Target, arsenate reductase from Pseudidiomarina: MVVNTSQPILYGIPNCDTVKKAERWLNQHGIAYSFHDIRKQPLSKEQWQALVTLVGSEAIINKRSTSWRGLSESEQQLASSEAVVNLLQLHPTLMKRPLVTPIAATKPETFVIGFKEAVWAQEFQTA

Starting binder, a 118-residue nanobody: QVQLVESGGGLVQAGGSLRLSCVVSGSISSSYIMGWYRQAPGKQRELVAAINSGGKIEYVDSVKGRFTISKDNAKKTVYLQMNSLKPEDTADYFCNLVILTNPMAFVWGQGTQVTVSS

The two are predicted to dock like this:
């Protein structure tokens, strides 16, 4: 098979408290993962488009971030998928953190976003 | 080893329709996104439509209501039905596959030209 890695990738920023909580949870549950630092290794427009398509334009944006509060009213409309991708390229901290994908190849939902222990327990255990 | 082959492009009058097909060779066992991008002369390649392995769909605003993306998993084929075509839809259309691995894997087709005449 062309794609032979199903190991989760955690997209985030290393010193974010929510990301640290998520990493501890993954470690406690024996889940191996790769960390992708979205500031040190900026995603291309096409990589952001892939994540936006996976998660959804509204769902991927953290409206409680400092970066959100700094946007103009027109930018905050999230008028299109392209507008969201452009915002994420300029302000990667607008992404809800962490985003973890893939989870399992057999599940129709292949990601979790933002750390919520009950949600993560359900998604990683494949009921 | 995964390859994408597009077909269905051509010359069509404004208001007409075309159906693009993209056949995937090889097997994918991870989460993926398939889509159609287009590139007009002098412009950057832009997303037209995308569909993920779970069936979630995105369109660029300029094609909503006119274009429909769909897939046939048994035939490993993704389609773009393009209705009510406009001259501004003239572009090379590329099938794209994103495999959600680390790093992400991108596979592109060779493209199929769509020309919409007025």
């Amino acid at each position: 098979m062309v794609v032979n890695t199903s190991q989760p990738i955690l997209y985030g920023i290393p010193n974010c408290d929510t990301v640290k909580k998520a990493e501890r949870w993954l470690n406690q549950h024996g889940i191996a993962y790769s960390f992708h630092d979205i500031r040190k290794q900026p995603l291309s427009k096409e990589q952001w488009q892939a994540l936006v398509t996976l998660v959804g334009s509204e769902a991927i944006i953290n409206k409680r971030s400092t970066s959100w509060r700094g946007l103009s009213e027109s930018e905050q409309q999230l008028a299109s998928s392209e507008a969201v991708v452009n915002l994420l390229q300029l302000h990667p901290t607008l992404m809800k953190r962490p985003l973890v994908t893939p989870i399992a190849a057999t599940k129709p939902e292949t990601f979790v976003i933002g750390f919520k222990e009950a949600v993560w327990a359900q998604e990683f255990q494949t009921a | 080893q995964v390859q994408l082959v597009e077909s269905g492009g051509g010359l069509v009058q404004a208001g007409g329709s075309l159906r693009l097909s993209c056949v995937v060779s090889g097997s994918i066992s991870s989460s993926y996104i398939m889509g159609w991008y287009r590139q007009a002369p002098g412009k950057q390649r832009e997303l037209v439509a995308a569909i993920n392995s779970g069936g979630k769909i995105e369109y660029v605003d300029s094609v909503k209501g006119r274009f429909t993306i769909s897939k046939d998993n048994a035939k490993k084929t993704v389609y773009l039905q393009m209705n009510s075509l406009k001259p501004e839809d003239t572009a090379d259309y590329f099938c794209n596959l994103v495999i959600l691995t680390n790093p992400m894997a991108f596979v592109w087709g060779q493209g199929t030209q769509v020309t919409v005449s007025s």

The site centres on a target helix running from Glu46 to Leu54, along with the strand residue Ile9 and the N-terminal loop. At the start, binder Ile33 in CDR1 rests on the helix at Ala50, Thr53 and Leu54, while Val98, Leu100, Met104 and Phe106 in CDR3 cover more of it. Numbering is sequential along each chain and follows no antibody scheme. All structures and outcomes here are computed predictions, plausible but untested by experiment.

Step 1. In the Asn52→His + Glu58→Asp variant, the binder's predicted hold on the target is much stronger. Both positions are in CDR2. Asn52 only grazes target Thr53 and Leu54, whereas the histidine ring lies against Leu54 and Glu109. Glu58 leans on target Thr53, and the shorter aspartate forms a hydrogen bond to Gln49. The pose shifts, bringing binder Tyr37 and Val98 onto target Glu46 in place of Phe106, and binder Lys56 onto target Leu54. The gain cannot be assigned to either mutation alone, and both enter the baseline, the design on which the next step builds.

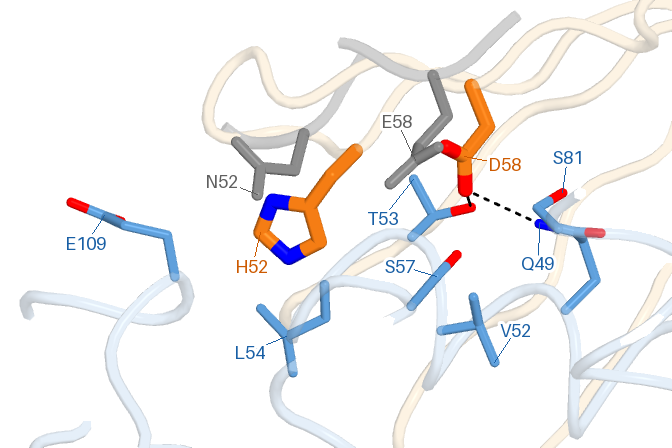
Asn52→His + Glu58→Asp near target Gln49, Thr53, Leu54 and Glu109, with old side chains gray, new ones orange and target residues blue. Each close-up shows one of several predicted models, with close polar atoms joined by dashes; some don't hold up in repeat predictions, and the text doesn't count them.

Step 2. After Ser31→Gln in CDR1, the predicted affinity is higher. Serine already touches target Pro108 and hydrogen-bonds to its backbone. Glutamine keeps both contacts, and its longer amide side chain adds a hydrogen bond to target Thr101. That probably outweighs the loss of two contacts with the target's N-terminal loop, from binder Ser29 to the Val3 backbone and from binder Thr101 to Thr5. Gln31 joins the baseline.

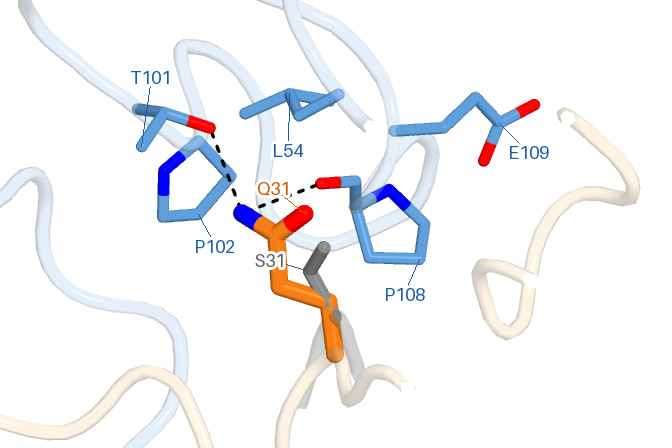
Ser31→Gln beside target Thr101, Pro102, Pro108 and Glu109.

Step 3. Upon Ile33→Asn in CDR1, the complex is predicted to form far less readily. Isoleucine covers the methyl group of target Ala50, and with asparagine the binder has no reliable placement. A likely reason is that a polar amide gives up water at this nonpolar spot and gets little in return. Ile33 stays.

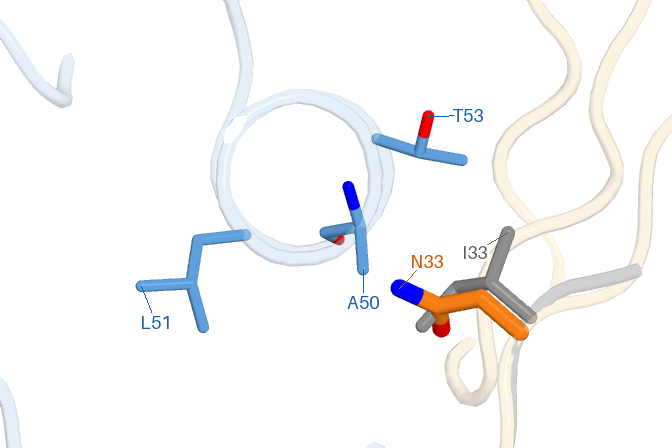
Ile33→Asn, overlaid on the baseline pose, with target Ala50, Leu51 and Thr53.

Step 4. Ser29→Arg + Asp58→Tyr seems to diminish the modelled affinity sharply. Position 29 in CDR1 only skims the target's N-terminal loop with either side chain. In the current baseline, Asp58 hydrogen-bonds to target Gln49, Thr53 and Ser81, while tyrosine merely lies against Ser81. Binder Ile33 gains contact with target Thr53, but Gln31 loses its bond to the Pro108 backbone. The lost hydrogen bonds are the likelier cause, and neither mutation is kept.

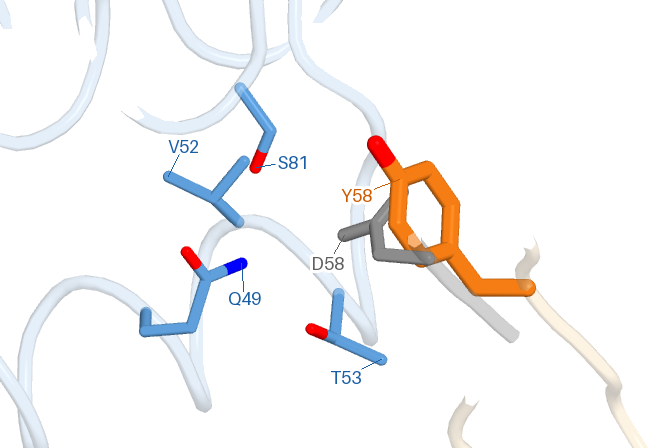
Asp58→Tyr among target Gln49, Val52, Thr53 and Ser81.

Step 5. The expected effect of Asn102→Trp on affinity is detrimental. This CDR3 asparagine touches target Ile9 and hydrogen-bonds to Ser34, His36 and the backbone of Phe35. Tryptophan spreads over all four residues but retains only the backbone bond. Extra surface apparently does not compensate for a small amide's fit to this strand, and the baseline keeps Asn102.

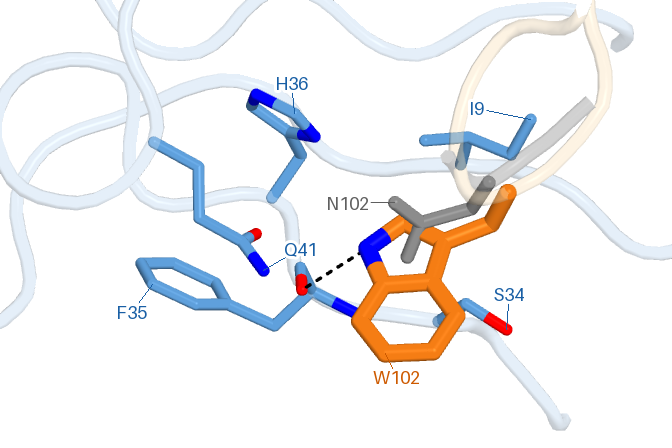
Asn102→Trp with target Ile9, Ser34, Phe35 and His36.

Step 6. Gly54→Arg + Met104→Ile greatly weakens predicted binding. Binder Gly54 in CDR2 lies at the fringe of target Glu109. Met104 in CDR3 nestles among target Tyr11, Leu43, Gln47 and Leu51, with its backbone bonded to Gln47. The variant has no dependable pose, so its contacts cannot be read. A branched isoleucine may fit that pocket less well than flexible methionine, or arginine may crowd CDR2. Both are dropped.

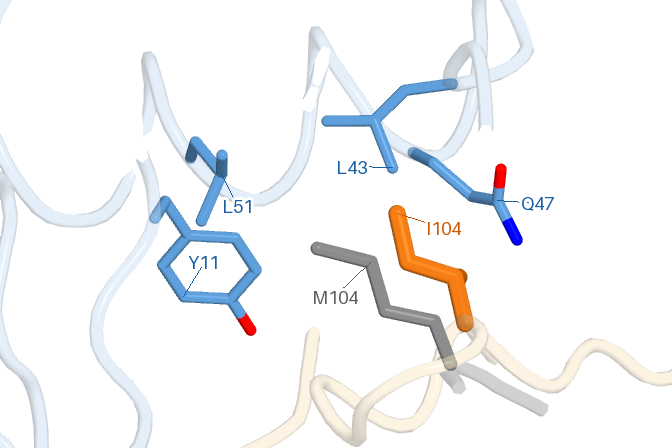
Met104→Ile, superimposed on the baseline pose, with target Tyr11, Leu43, Gln47 and Leu51.

Step 7. In the Ser29→Leu + Gln31→Tyr variant, the computed hold on the target is much weaker. Leu29 finds no lasting contact, where serine brushes target Thr5. Tyr31 lies against target Leu54, Pro108 and Glu109 but makes neither of glutamine's hydrogen bonds. The binder shifts, gaining bonds from its Gln44 to target Lys45 and from its Lys56 to the Thr53 backbone, while losing several contacts, including the bond from Asp58 to target Gln49. The bulky ring may be what displaces it. The baseline stands.

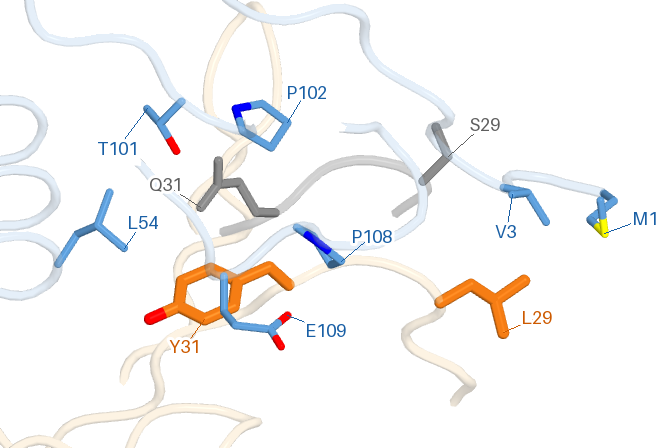
Ser29→Leu + Gln31→Tyr near target Val3, Leu54, Thr101, Pro108 and Glu109.

Step 8. After Gln31→Glu, the predicted affinity is much lower. Glutamate has nearly the same shape, still touches target Pro108 and still bonds to target Thr101, but the bond to the Pro108 backbone disappears. That carbonyl needs a hydrogen donor, which an amide supplies and a carboxylate cannot. A negative charge near target Glu109 may add to the cost. Gln31 is retained.

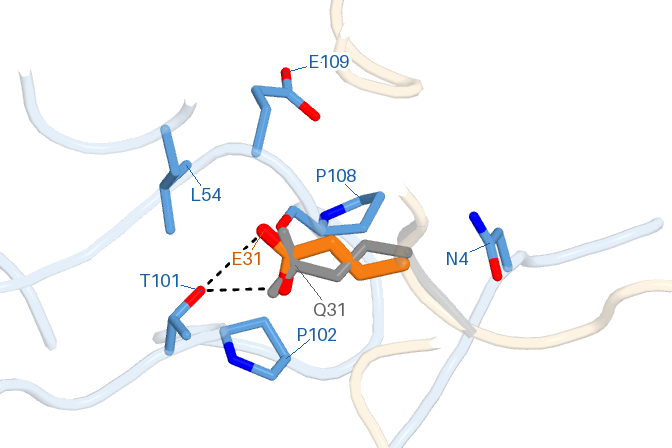
Gln31→Glu with target Thr101, Pro108 and Glu109.

Step 9. Upon Gln31→His + Met104→Ile, the complex is expected to form much less readily. Histidine preserves both hydrogen bonds of Gln31 and adds contact with target Pro102. Ile104 keeps most of methionine's contacts but no longer reaches target Leu51. These modest differences do not fully explain so large a drop. Ile104 also appears in step 6, which makes it a suspect, though neither step isolates it. The pair is discarded.

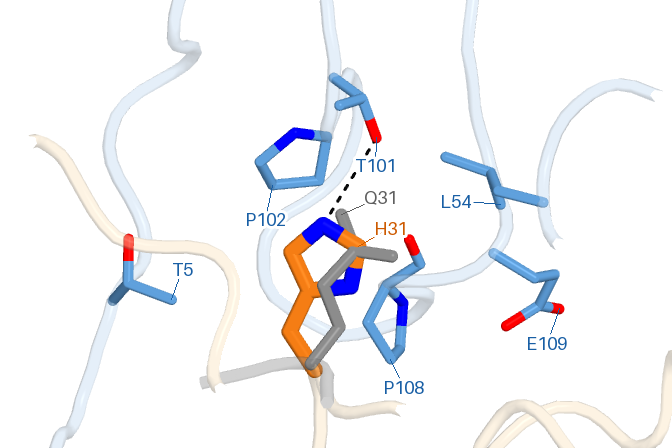
Gln31→His beside target Thr101, Pro102 and Pro108.

Step 10. Asp58→Gly + Leu100→Arg appears to diminish the computed affinity severely, and no trustworthy pose emerges. Glycine removes the side chain that bonds to target Gln49, Thr53 and Ser81. Leu100 in CDR3 makes only light contacts, but its target neighbours, Ile9, Tyr11, Ala50, Leu51 and Leu54, are largely nonpolar and probably a poor setting for a charge. Either mutation could be responsible, and the baseline is unchanged.

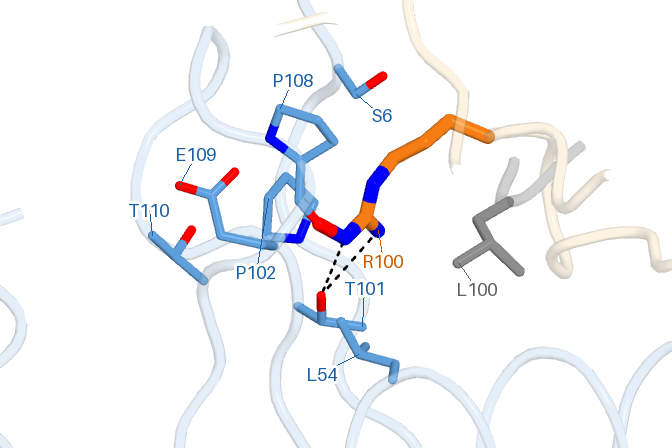
Leu100→Arg with target Ser6, Leu54, Thr101, Pro108 and Glu109.

Step 11. The predicted effect of Asn102→His + Ala105→Gly on affinity is strongly detrimental. His102 touches target Ile9, Ser34 and His36 but forms none of asparagine's hydrogen bonds, and a new contact from binder Ile33 to target Thr53 does not make up for it. Position 105 has no stable target contact either way, although glycine could loosen CDR3. As in step 5, losing bonds to the strand is a plausible cause. Neither mutation goes forward.

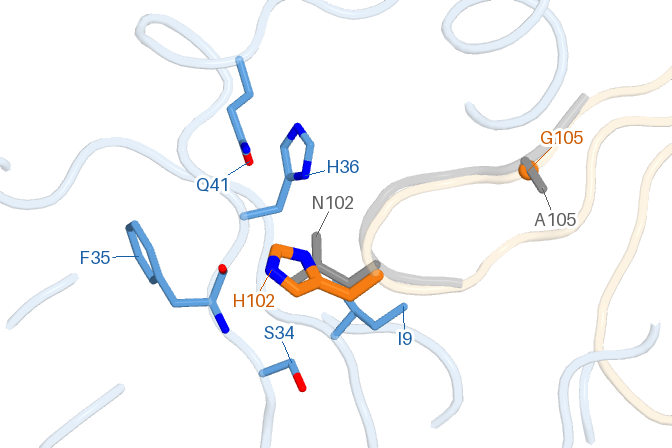
Asn102→His + Ala105→Gly, with target Ile9, Ser34, Phe35 and His36.

Step 12. Asp58→Lys + Met104→Thr markedly weakens modelled binding, leaving the binder's position uncertain. Lysine puts a long cation where a short carboxylate accepts hydrogen bonds. Threonine is smaller and more polar than methionine and probably underfills the pocket lined by target Tyr11, Leu43 and Leu51. The two effects cannot be separated, and both mutations are set aside.

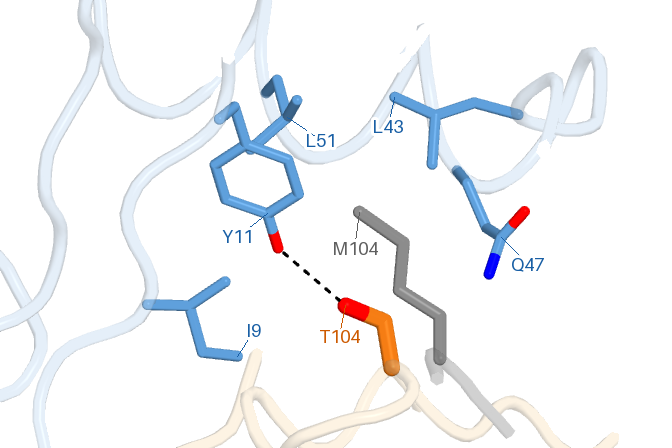
Met104→Thr with target Ile9, Tyr11, Leu43, Gln47 and Leu51.

Step 13. In the Asp58→Tyr + Thr101→Asp variant, the binder's predicted hold is far weaker. Tyr58 again lacks aspartate's hydrogen bonds and here scarcely reaches target Ser81. Binder position 101 in CDR3 trades faint contact with target Ile9 and Tyr11 for faint contact with Ser6. The pose moves: binder Met104 gains target Ala50 and Phe106 replaces Tyr37 on target Glu46, but Gln31 loses both its hydrogen bonds. Together with step 4, this suggests that Asp58 helps keep the binder in register. The baseline is retained.

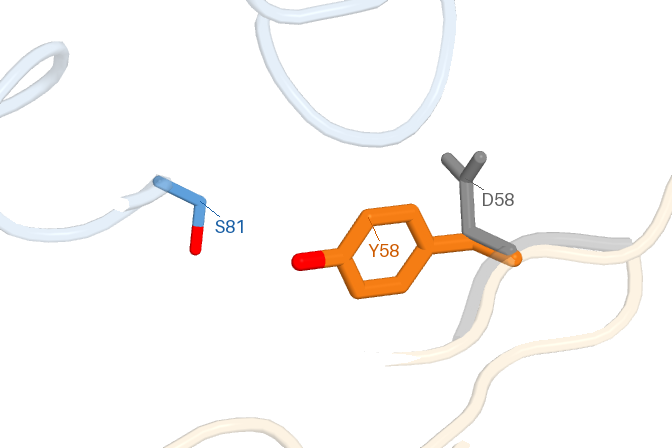
Asp58→Tyr near target Ser81, with the baseline binder overlaid on the new pose.

Step 14. After His52→Tyr + Met104→Lys, the expected affinity is much lower, and the variant cannot be placed with confidence. Tyrosine needs more room than histidine beside target Leu54 and Glu109. Lysine resembles methionine in length and flexibility but would bring a charge into a mostly hydrophobic pocket, which may be the greater problem. Neither is adopted.

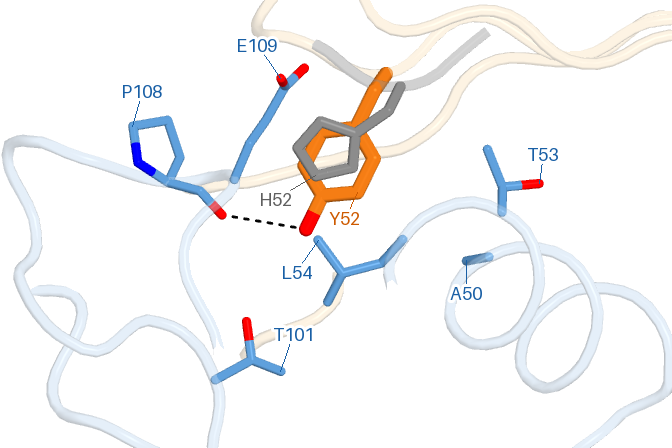
His52→Tyr with target Thr53, Leu54, Pro108 and Glu109.

Step 15. Upon Ser30→Ala + Ile33→Val, both in CDR1, the complex is predicted to form more readily. Ser30 brushes target Thr5, and alanine is similarly peripheral, near Val2, Asn4 and Ser6. Val33 keeps the contact with target Ala50 and adds Thr53. Unlike the asparagine of step 3, valine remains nonpolar, and its smaller size may let it sit more snugly on the helix. Its share of the gain is unknown, and both mutations enter the baseline.

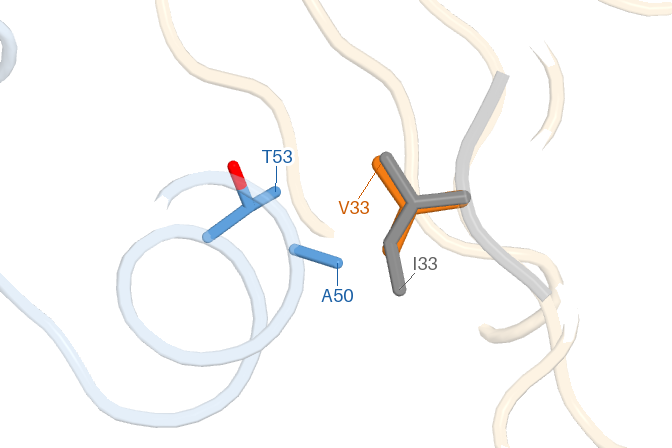
Ile33→Val against target Ala50 and Thr53.

Step 16. Ala50→Gly + Thr101→Gln in the binder seems to diminish the predicted affinity. Position 50 in CDR2 stays in marginal contact with target Thr53, as does position 101 with target Ile9 and Tyr11. The contacts do not explain the decline. The baseline keeps its alanine and threonine.

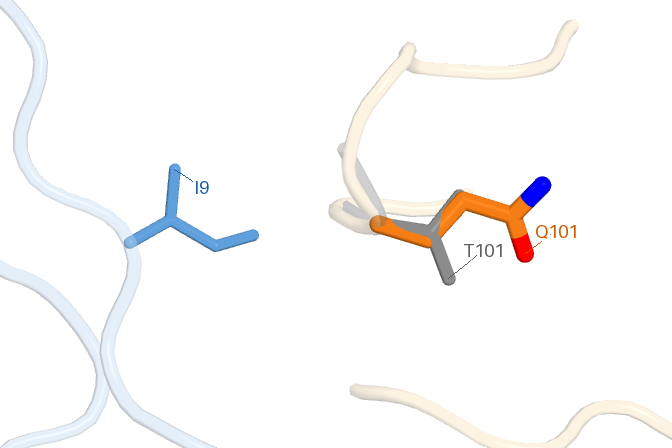
Binder Thr101→Gln near target Ile9.

Step 17. His52→Ser is expected to have essentially no effect on affinity. Serine gives up the ring's packing against target Leu54 and Glu109 and instead hydrogen-bonds to Glu109, as does the backbone of binder Gly54. Binder Gln31 leaves target Pro108 to touch Pro102 and bond to the Glu109 backbone. The new contacts appear to balance those lost, and with no clear gain His52 stays.

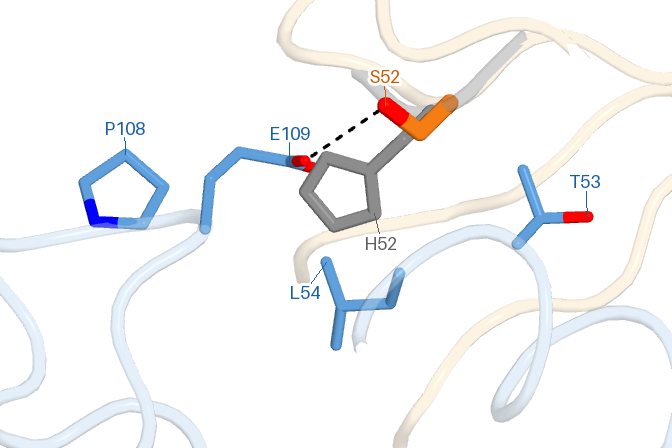
His52→Ser with target Thr53, Leu54, Pro108 and Glu109.

The best design is the baseline from step 15, carrying Ser30→Ala + Ser31→Gln + Ile33→Val + Asn52→His + Glu58→Asp. Its interface is modelled with confidence, and it is predicted to bind far better than the starting nanobody.

Final sequence: QVQLVESGGGLVQAGGSLRLSCVVSGSISAQYVMGWYRQAPGKQRELVAAIHSGGKIDYVDSVKGRFTISKDNAKKTVYLQMNSLKPEDTADYFCNLVILTNPMAFVWGQGTQVTVSS

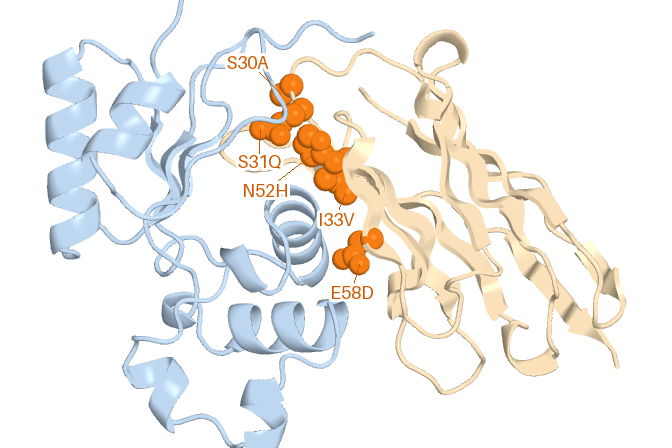
The whole final complex, with the target pale blue, the binder pale orange and the side chains that differ from the start as orange spheres.

Against this target, the predictions favor nonpolar contact along the helix, surrounded by closely matched hydrogen bonds. The nonpolar part comes from a compact hydrophobic residue at binder position 33 over target Ala50, from Val98 on the same helix, and from Met104 reaching between target Tyr11, Leu43 and Leu51. The polar part calls for Gln31, able to donate to the target's backbone while bonding to its Thr101, a short acid at 58 facing target Gln49 and Ser81, and a small amide at 102 along target Ser34 to His36. Binder position 52 accepts either histidine's packing or serine's hydrogen bond at target Glu109.

The predictions disfavor an acid at binder position 31, a polar amide at 33, and rings that trade hydrogen bonds for bulk at 31, 58 or 102. They also argue against replacing Asp58, putting a charge at 100, or making 104 branched, shorter or charged, although the evidence at those three positions, like that for rings at 31, comes only from paired mutations.